Target, a Bacillales protein from the group of histone acetyltransferase HPA2 and related acetyltransferases: MKIRVLHESDASLYQELRLQGLQTDAYAFGSTYEREASFSMETMMERVKLSKDKFVLGAFEASGKLAGIVTFVREVGTKTAHKGNVFGMYVSSDMRGKGIGRQLMQG

Starting binder, a 63-residue miniprotein: MEESFRIENGYILAEYRHKESGMTLTFRANYTADEEENLELAEAFMREVMKQLGLPGDWVVIR

Predicted complex (target, then binder):
């Protein structure tokens, strides 16, 4: 399994994984399936768009399937923007019980 | 790295500081049933964040 930064071209994969999580683990999300299922691809592209202060990481299986996500946001607007927040991690239900750490070591 | 994460009220939590630059990273996320797999992925993601920031050298756990 490989980890890389998501780009706008990954927006459909990102939306698919979020919708999966909203169906199976809704308690871990601040949004709803119905709300996110209605988003245009343009909206989803904007949500994954890479910037200096924000990026989304994806964990990809060798098949190319997106199996995990997390978001990084840098704090800005002060004299010392030396803080970053990593949040919003979700792991695909399809990956449970497969030994994600073992797969990452192999990838 | 897994030992550096703590579990509180269904959240995976950690705070790291880059010794040389003073940059801090805070991790906070719900885990979704399989604690071990979530911790392993959290560790792998944090390593990639540090790489993307271009901050080589030592990071220490501060919480």
């Amino acid at each position: 399994m490989k980890i890389r930064v998501l780009h706008e071209s990954d927006a459909s994969l990102y939306q698919e994984l979020r919708l999966q999580g909203l169906q199976t683990d809704a308690y871990a999300f601040g949004s709803t399936y119905e709300r996110e299922a209605s988003f245009s691809m343009e909206t989803m592209m904007e949500r994954v768009k890479l910037s200096k202060d924000k990026f989304v990481l994806g964990a990809f299986e060798a098949s190319g399937k997106l199996a995990g996500i997390v978001t990084f946001v840098r704090e800005v607007g002060t004299k010392t923007a030396h803080k970053g927040n990593v949040f919003g991690m979700y792991v695909s239900s399809d990956m449970r019980g497969k030994g994600i750490g073992r797969q990452l070591m192999q990838g | 790295m897994e030992e550096s994460f703590r579990i509180e009220n269904g959240y995976i939590l950690a705070e790291y500081r880059h010794k040389e630059s003073g940059m801090t990273l805070t991790f906070r996320a719900n885990y979704t049933a399989d604690e071990e797999e979530n911790l392993e992925l959290a560790e792998a993601f944090m390593r990639e964040v540090m790489k993307q920031l271009g901050l080589p050298g030592d990071w220490v756990v501060i919480r």

The site had three parts. The binder's third strand paired with the target strand around G84 and V86. The binder's helix lay across a hydrophobic face that included target I3, F55, V70, F72 and M89, and its first turns met the target's G97–G101 stretch. All structures and outcomes here were computed, not measured.

## Trial 1

With T26->W, E37->Y and F45->V, the binder underperformed the starting sequence in silico. Binder F45 had filled a pocket lined by target I3, L57, A59, G68, I69, V70 and M89, whereas valine reached only V70. Y37 gave up glutamate's hydrogen bonds to the target's G97–G99 backbone, while W26 kept the strand pairing. The emptied pocket and the lost bonds were both plausible costs.

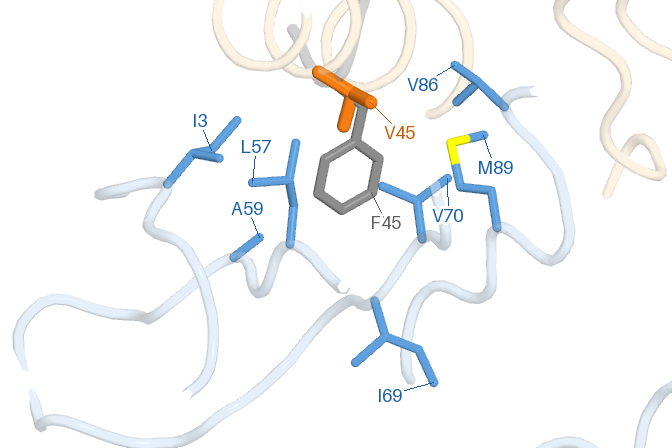
F45->V among target I3, V70 and M89, with the old side chain gray, the new one orange and the target blue. Throughout, dashed lines are the polar contacts of just the one model drawn; the description keeps to bonds found in a majority of the models.

## Trial 2

Computed binding went down after F27->Y, R28->I and T32->S. Binder positions 27 and 28 kept their contacts with target V86, and Y27 still met M89. Serine lacks threonine's methyl group, however, and S32 no longer rested against target D25 and Y90, which may have loosened that end of the interface.

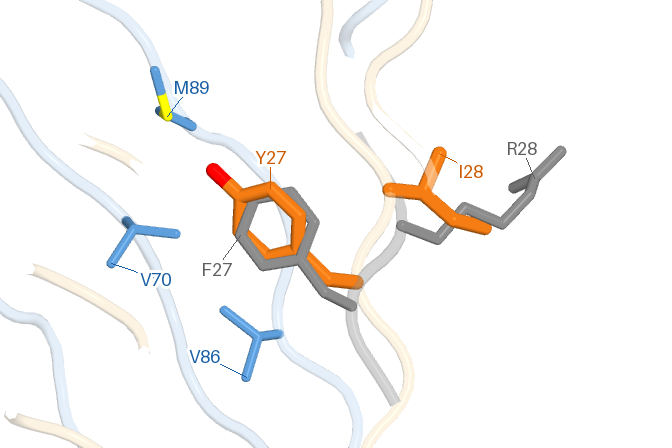
F27->Y and R28->I near target V70, V86 and M89.

## Trial 3

R28->L, E40->D and L53->Y scored far below the parent sequence. The original residues had engaged target V86, G101 and F72, respectively. The variant could not be placed reliably on the target, so no contacts were available to explain the drop.

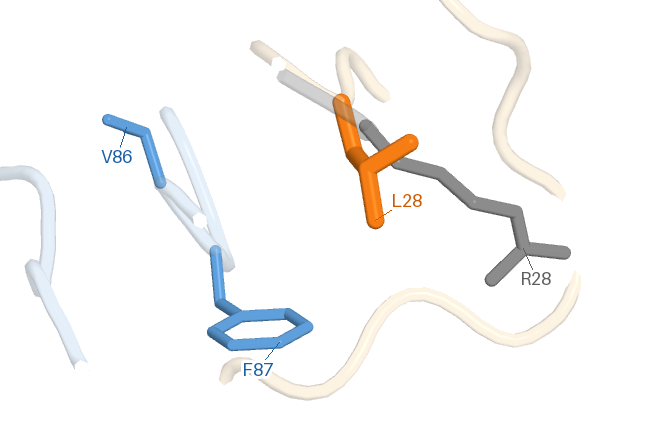
R28->L beside target V86 and F87.

## Trial 4

The combination of M23->F, T24->I, N38->A and E48->A was predicted to strengthen binding and became the parent sequence. F23 kept methionine's contacts with target F72, H82 and K83 and added R74 and G84. I24 preserved the backbone pairing and also leaned on target K83, whose long hydrocarbon stem suits a nonpolar neighbor.

Both alanines made less contact, although A48 removed a charge from beside hydrophobic target I3 and L57. Any of the four edits could have contributed.

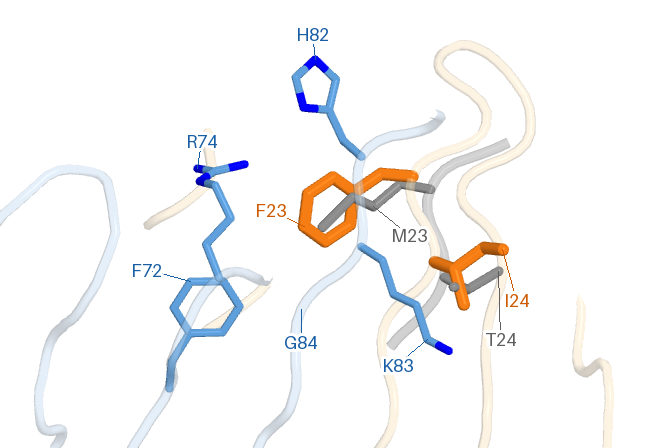
M23->F and T24->I with target F72, R74, H82, K83 and G84.

## Trial 5

Next came F23->T, T32->W and E37->L, which underperformed in silico. T23 only grazed target H82. W32 lay against target M89, Y90 and R96 but lost threonine's hydrogen bonds to V91 and R96. Leucine could not replace binder E37's bonds to the target's G97 and G99 backbone, so this loop probably preferred polar partners to extra bulk.

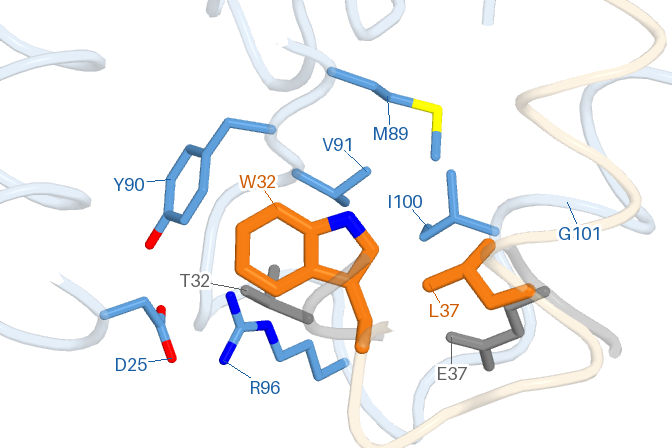
T32->W and E37->L near target Y90, V91, R96 and I100.

## Trial 6

Computed binding went up with N30->P, Y31->K and L41->Q, and all three were carried forward. P30 still sat against target A28, and K31 remained peripheral. Q41 kept leucine's contacts with target M89 and V91 and added I100, and binder E40 formed a salt bridge with target R102. Glutamine may have suited this border between hydrophobic surface and polar loop, or proline may have stiffened the strand's end.

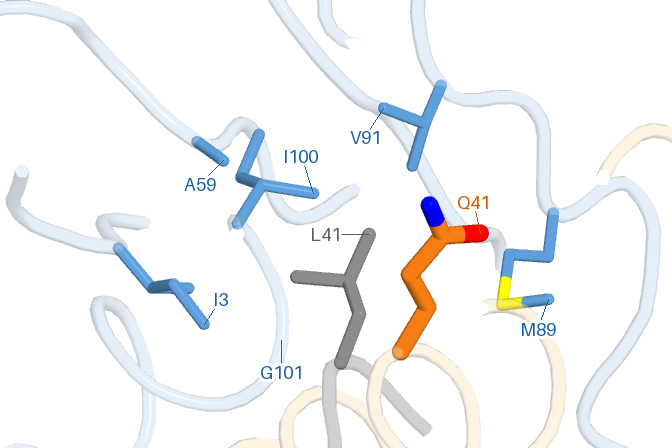
L41->Q near target M89, V91 and I100.

## Trial 7

T32->S, Q52->R and L53->E were predicted to weaken binding sharply. R52 kept glutamine's contacts with target V5 and F55, but S32 again lost target D25 and Y90. E53 gained a salt bridge with target R74 while losing F55. That new pair probably did not repay the cost of putting a charge against target F72.

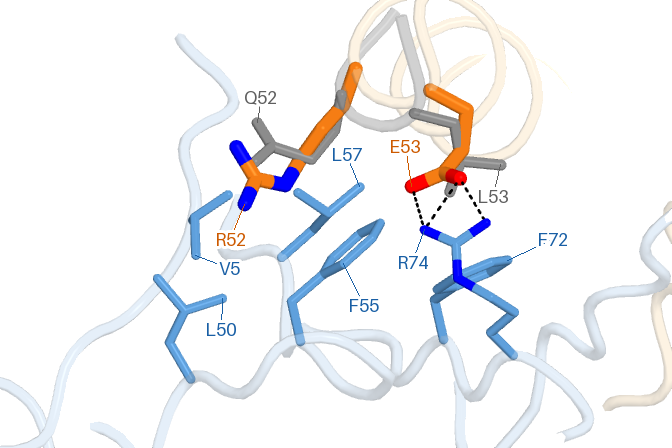
L53->E and Q52->R with target V5, F55, F72 and R74.

## Trial 8

A variant with F23->I, P30->A, F45->H and V49->N scored far below the parent sequence. No dependable binding mode emerged. Binder F45 had occupied the hydrophobic pocket and V49 had covered target F55, F72 and V86, so making both more polar was the likeliest cause.

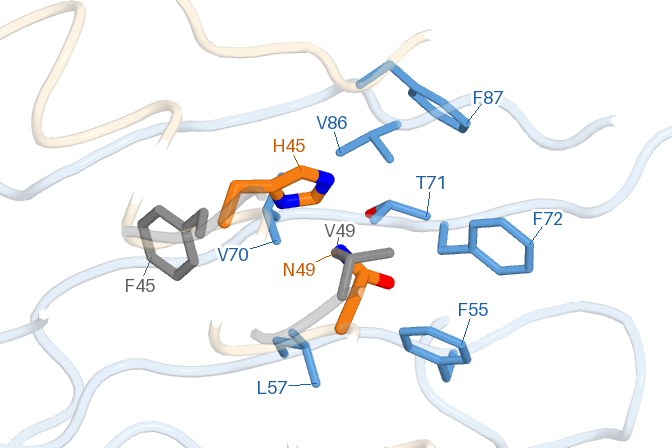
F45->H and V49->N, laid onto the earlier design's pose, near target F55, V70, F72 and V86.

## Trial 9

After I24->Q, E43->Q and F45->Y, computed binding went down. The glutamines retained their predecessors' contacts. Y45 hydrogen-bonded to the backbone of target I69 but lost A59 and G68, suggesting that the pocket accommodated a hydroxyl poorly. Binder T32 also slipped away from target D25 and Y90.

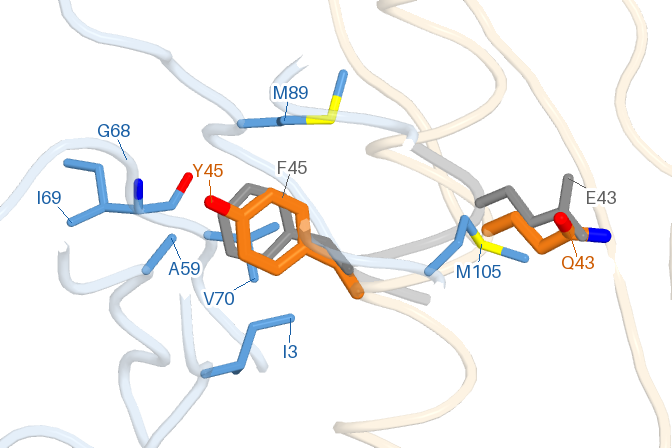
F45->Y and E43->Q with target A59, G68, I69 and M105.

## Trial 10

I12->L, A33->S, E40->K and E43->D scored level with the parent sequence and were not kept. Binder positions 12 and 33 remained marginal, and D43 drew back from target M105. K40 replaced the salt bridge to target R102 with a like-charge encounter. Either that bridge mattered little, or binder E37's new bonds to the target's I100 and G101 backbone compensated.

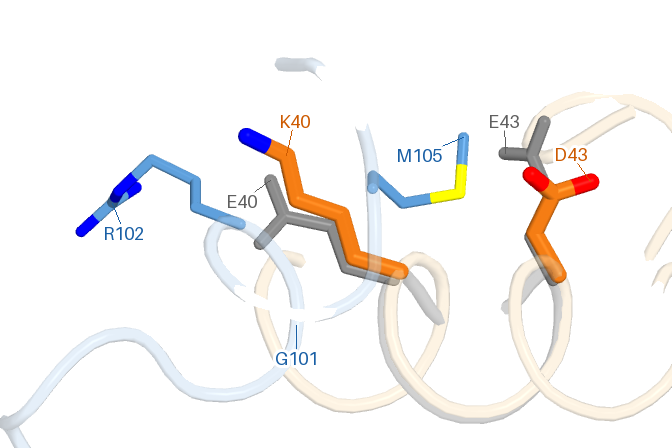
E40->K and E43->D near target G101, R102 and M105.

## Trial 11

With I24->L, T32->N, A33->L and L53->I, the binder underperformed in silico. L24 and I53 kept the same partners, and L33 gained target V91. N32 bonded to the V91 backbone but lost target D25 and the bond to R96. Binder F23, E40 and E43 also shed contacts, so the cost may have been spread across the interface.

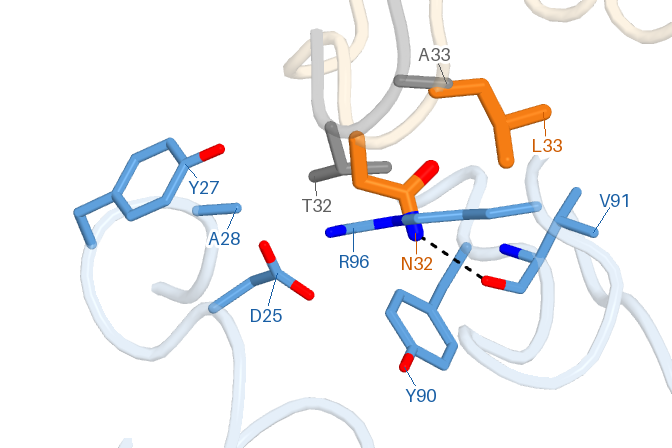
T32->N and A33->L near target D25, Y90, V91 and R96.

## Trial 12

Y16->L, G22->T and E43->A outperformed the parent sequence in silico and replaced it. Binder position 16 had no lasting target contact before or after, and position 22 still only brushed target H82. A43 let go of target M105, which binder E40 picked up. These contacts did not explain the gain, though threonine favors strands and alanine favors helices, which might have steadied the binder.

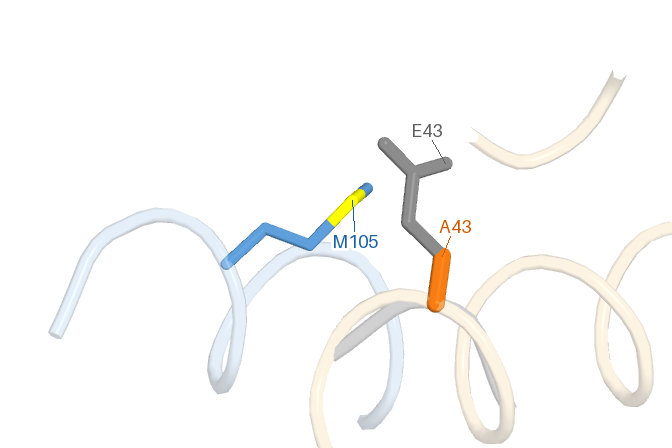
E43->A beside target M105.

## Trial 13

Computed binding fell steeply with L25->T, T26->H, A38->V and L53->I. The variant's placement was too uncertain to read contacts from. Binder L25 had covered target F72, G84 and V86, and T26 had hydrogen-bonded to N85, so a smaller, more polar residue at 25 could have undermined the paired strand.

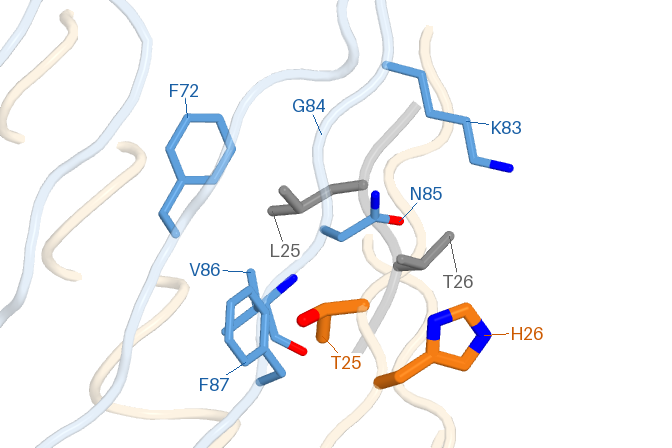
T26->H and L25->T, laid onto the earlier design's pose, along target F72, G84, N85 and V86.

## Trial 14

E2->P, A14->G, F23->M and K31->Y left computed binding essentially unchanged, and the parent sequence stayed. M23 held target F72, H82 and K83, losing only G84. P2 left target M105 while binder A43 and R47 moved onto it, and positions 14 and 31 made little or no contact.

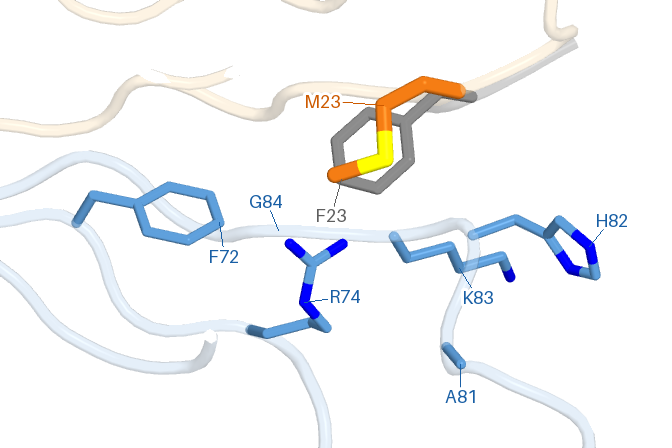
F23->M with target F72, H82, K83 and G84.

## Trial 15

The variant carrying E15->V, F23->M and P30->A tied with the parent sequence in silico and was set aside. V15 lost a faint contact with target K83, M23 behaved as before, and A30 met target A28 just as proline had. Neither F23 nor P30 therefore looked essential, although both had arrived in improving trials.

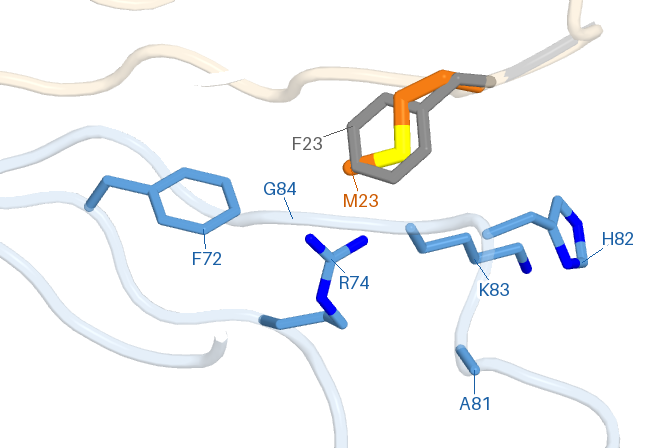
F23->M near target F72, R74, H82 and K83.

## Trial 16

Together, F23->Y, I24->M and L53->F were predicted to weaken binding greatly. M24 kept isoleucine's contacts, but Y23 retained only target H82, and F53 traded target F55 for R74. Two enlarged side chains may have crowded each other around target F72.

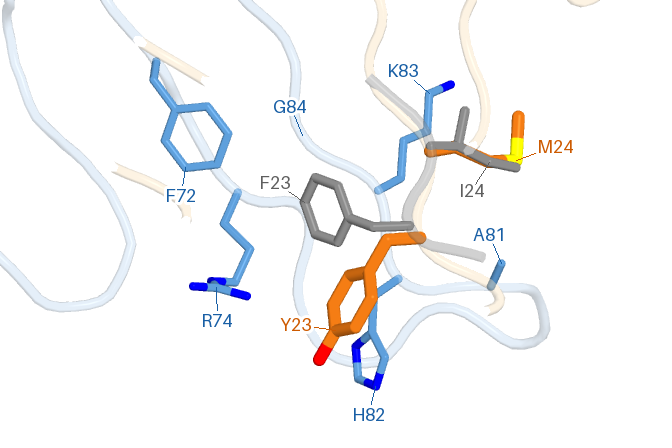
F23->Y and I24->M near target F72, R74, H82 and K83.

## Trial 17

F23->I, I24->L and R47->M made no clear difference to computed binding and were not adopted. L24 preserved the pairing and its contact with target K83, while M47 settled against target M105. I23 touched only target H82, as Y23 had, so reduced packing at 23 was probably not enough to explain the previous drop.

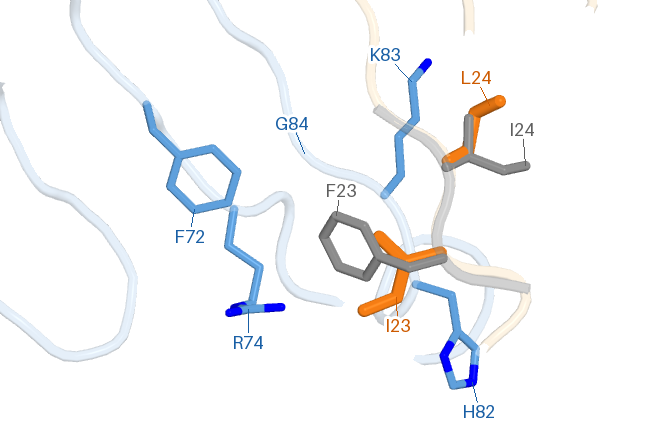
F23->I and I24->L near target F72, H82 and K83.

## The resulting design

The best design combined the edits of trials 4, 6 and 12 and scored far above the start in silico: MEESFRIENGYILAELRHKESTFILTFRAPKTADEEEALEQAAAFMRAVMKQLGLPGDWVVIR

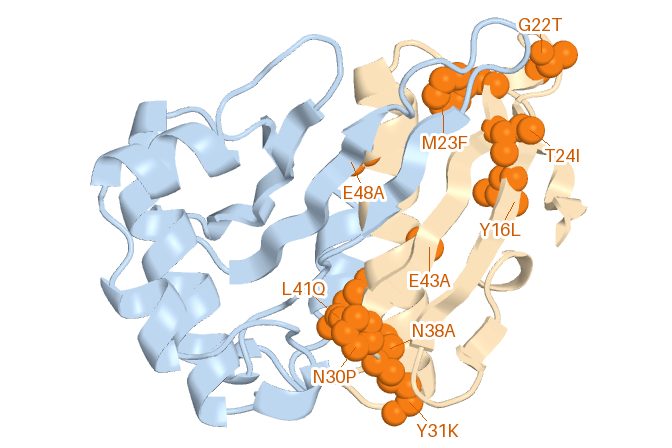
The final complex, with the target pale blue, the binder pale orange and side chains that differ from the start as orange spheres.

The predictions favored a binder that paired its backbone at 24, 26 and 28 with target H82, G84 and V86, backed by hydrophobic L25 and F27. On the helix, they favored phenylalanine at 45 in the pocket around target V70, valine at 49, and leucine at 53 against target F55 and F72. Near the target's R96–G99 loop, they favored a small hydrogen-bonding threonine at 32 and glutamate at 37. Binder positions 23 and 24 accepted several nonpolar side chains, and 30, 31, 40 and 43 were also tolerant.

The changes to avoid were a smaller or more polar residue at 25 or 45, polarity at 49, charge or aromatic bulk at 53, and replacement of T32 or E37. Because every trial combined edits, these preferences remain inferences from the predicted patterns.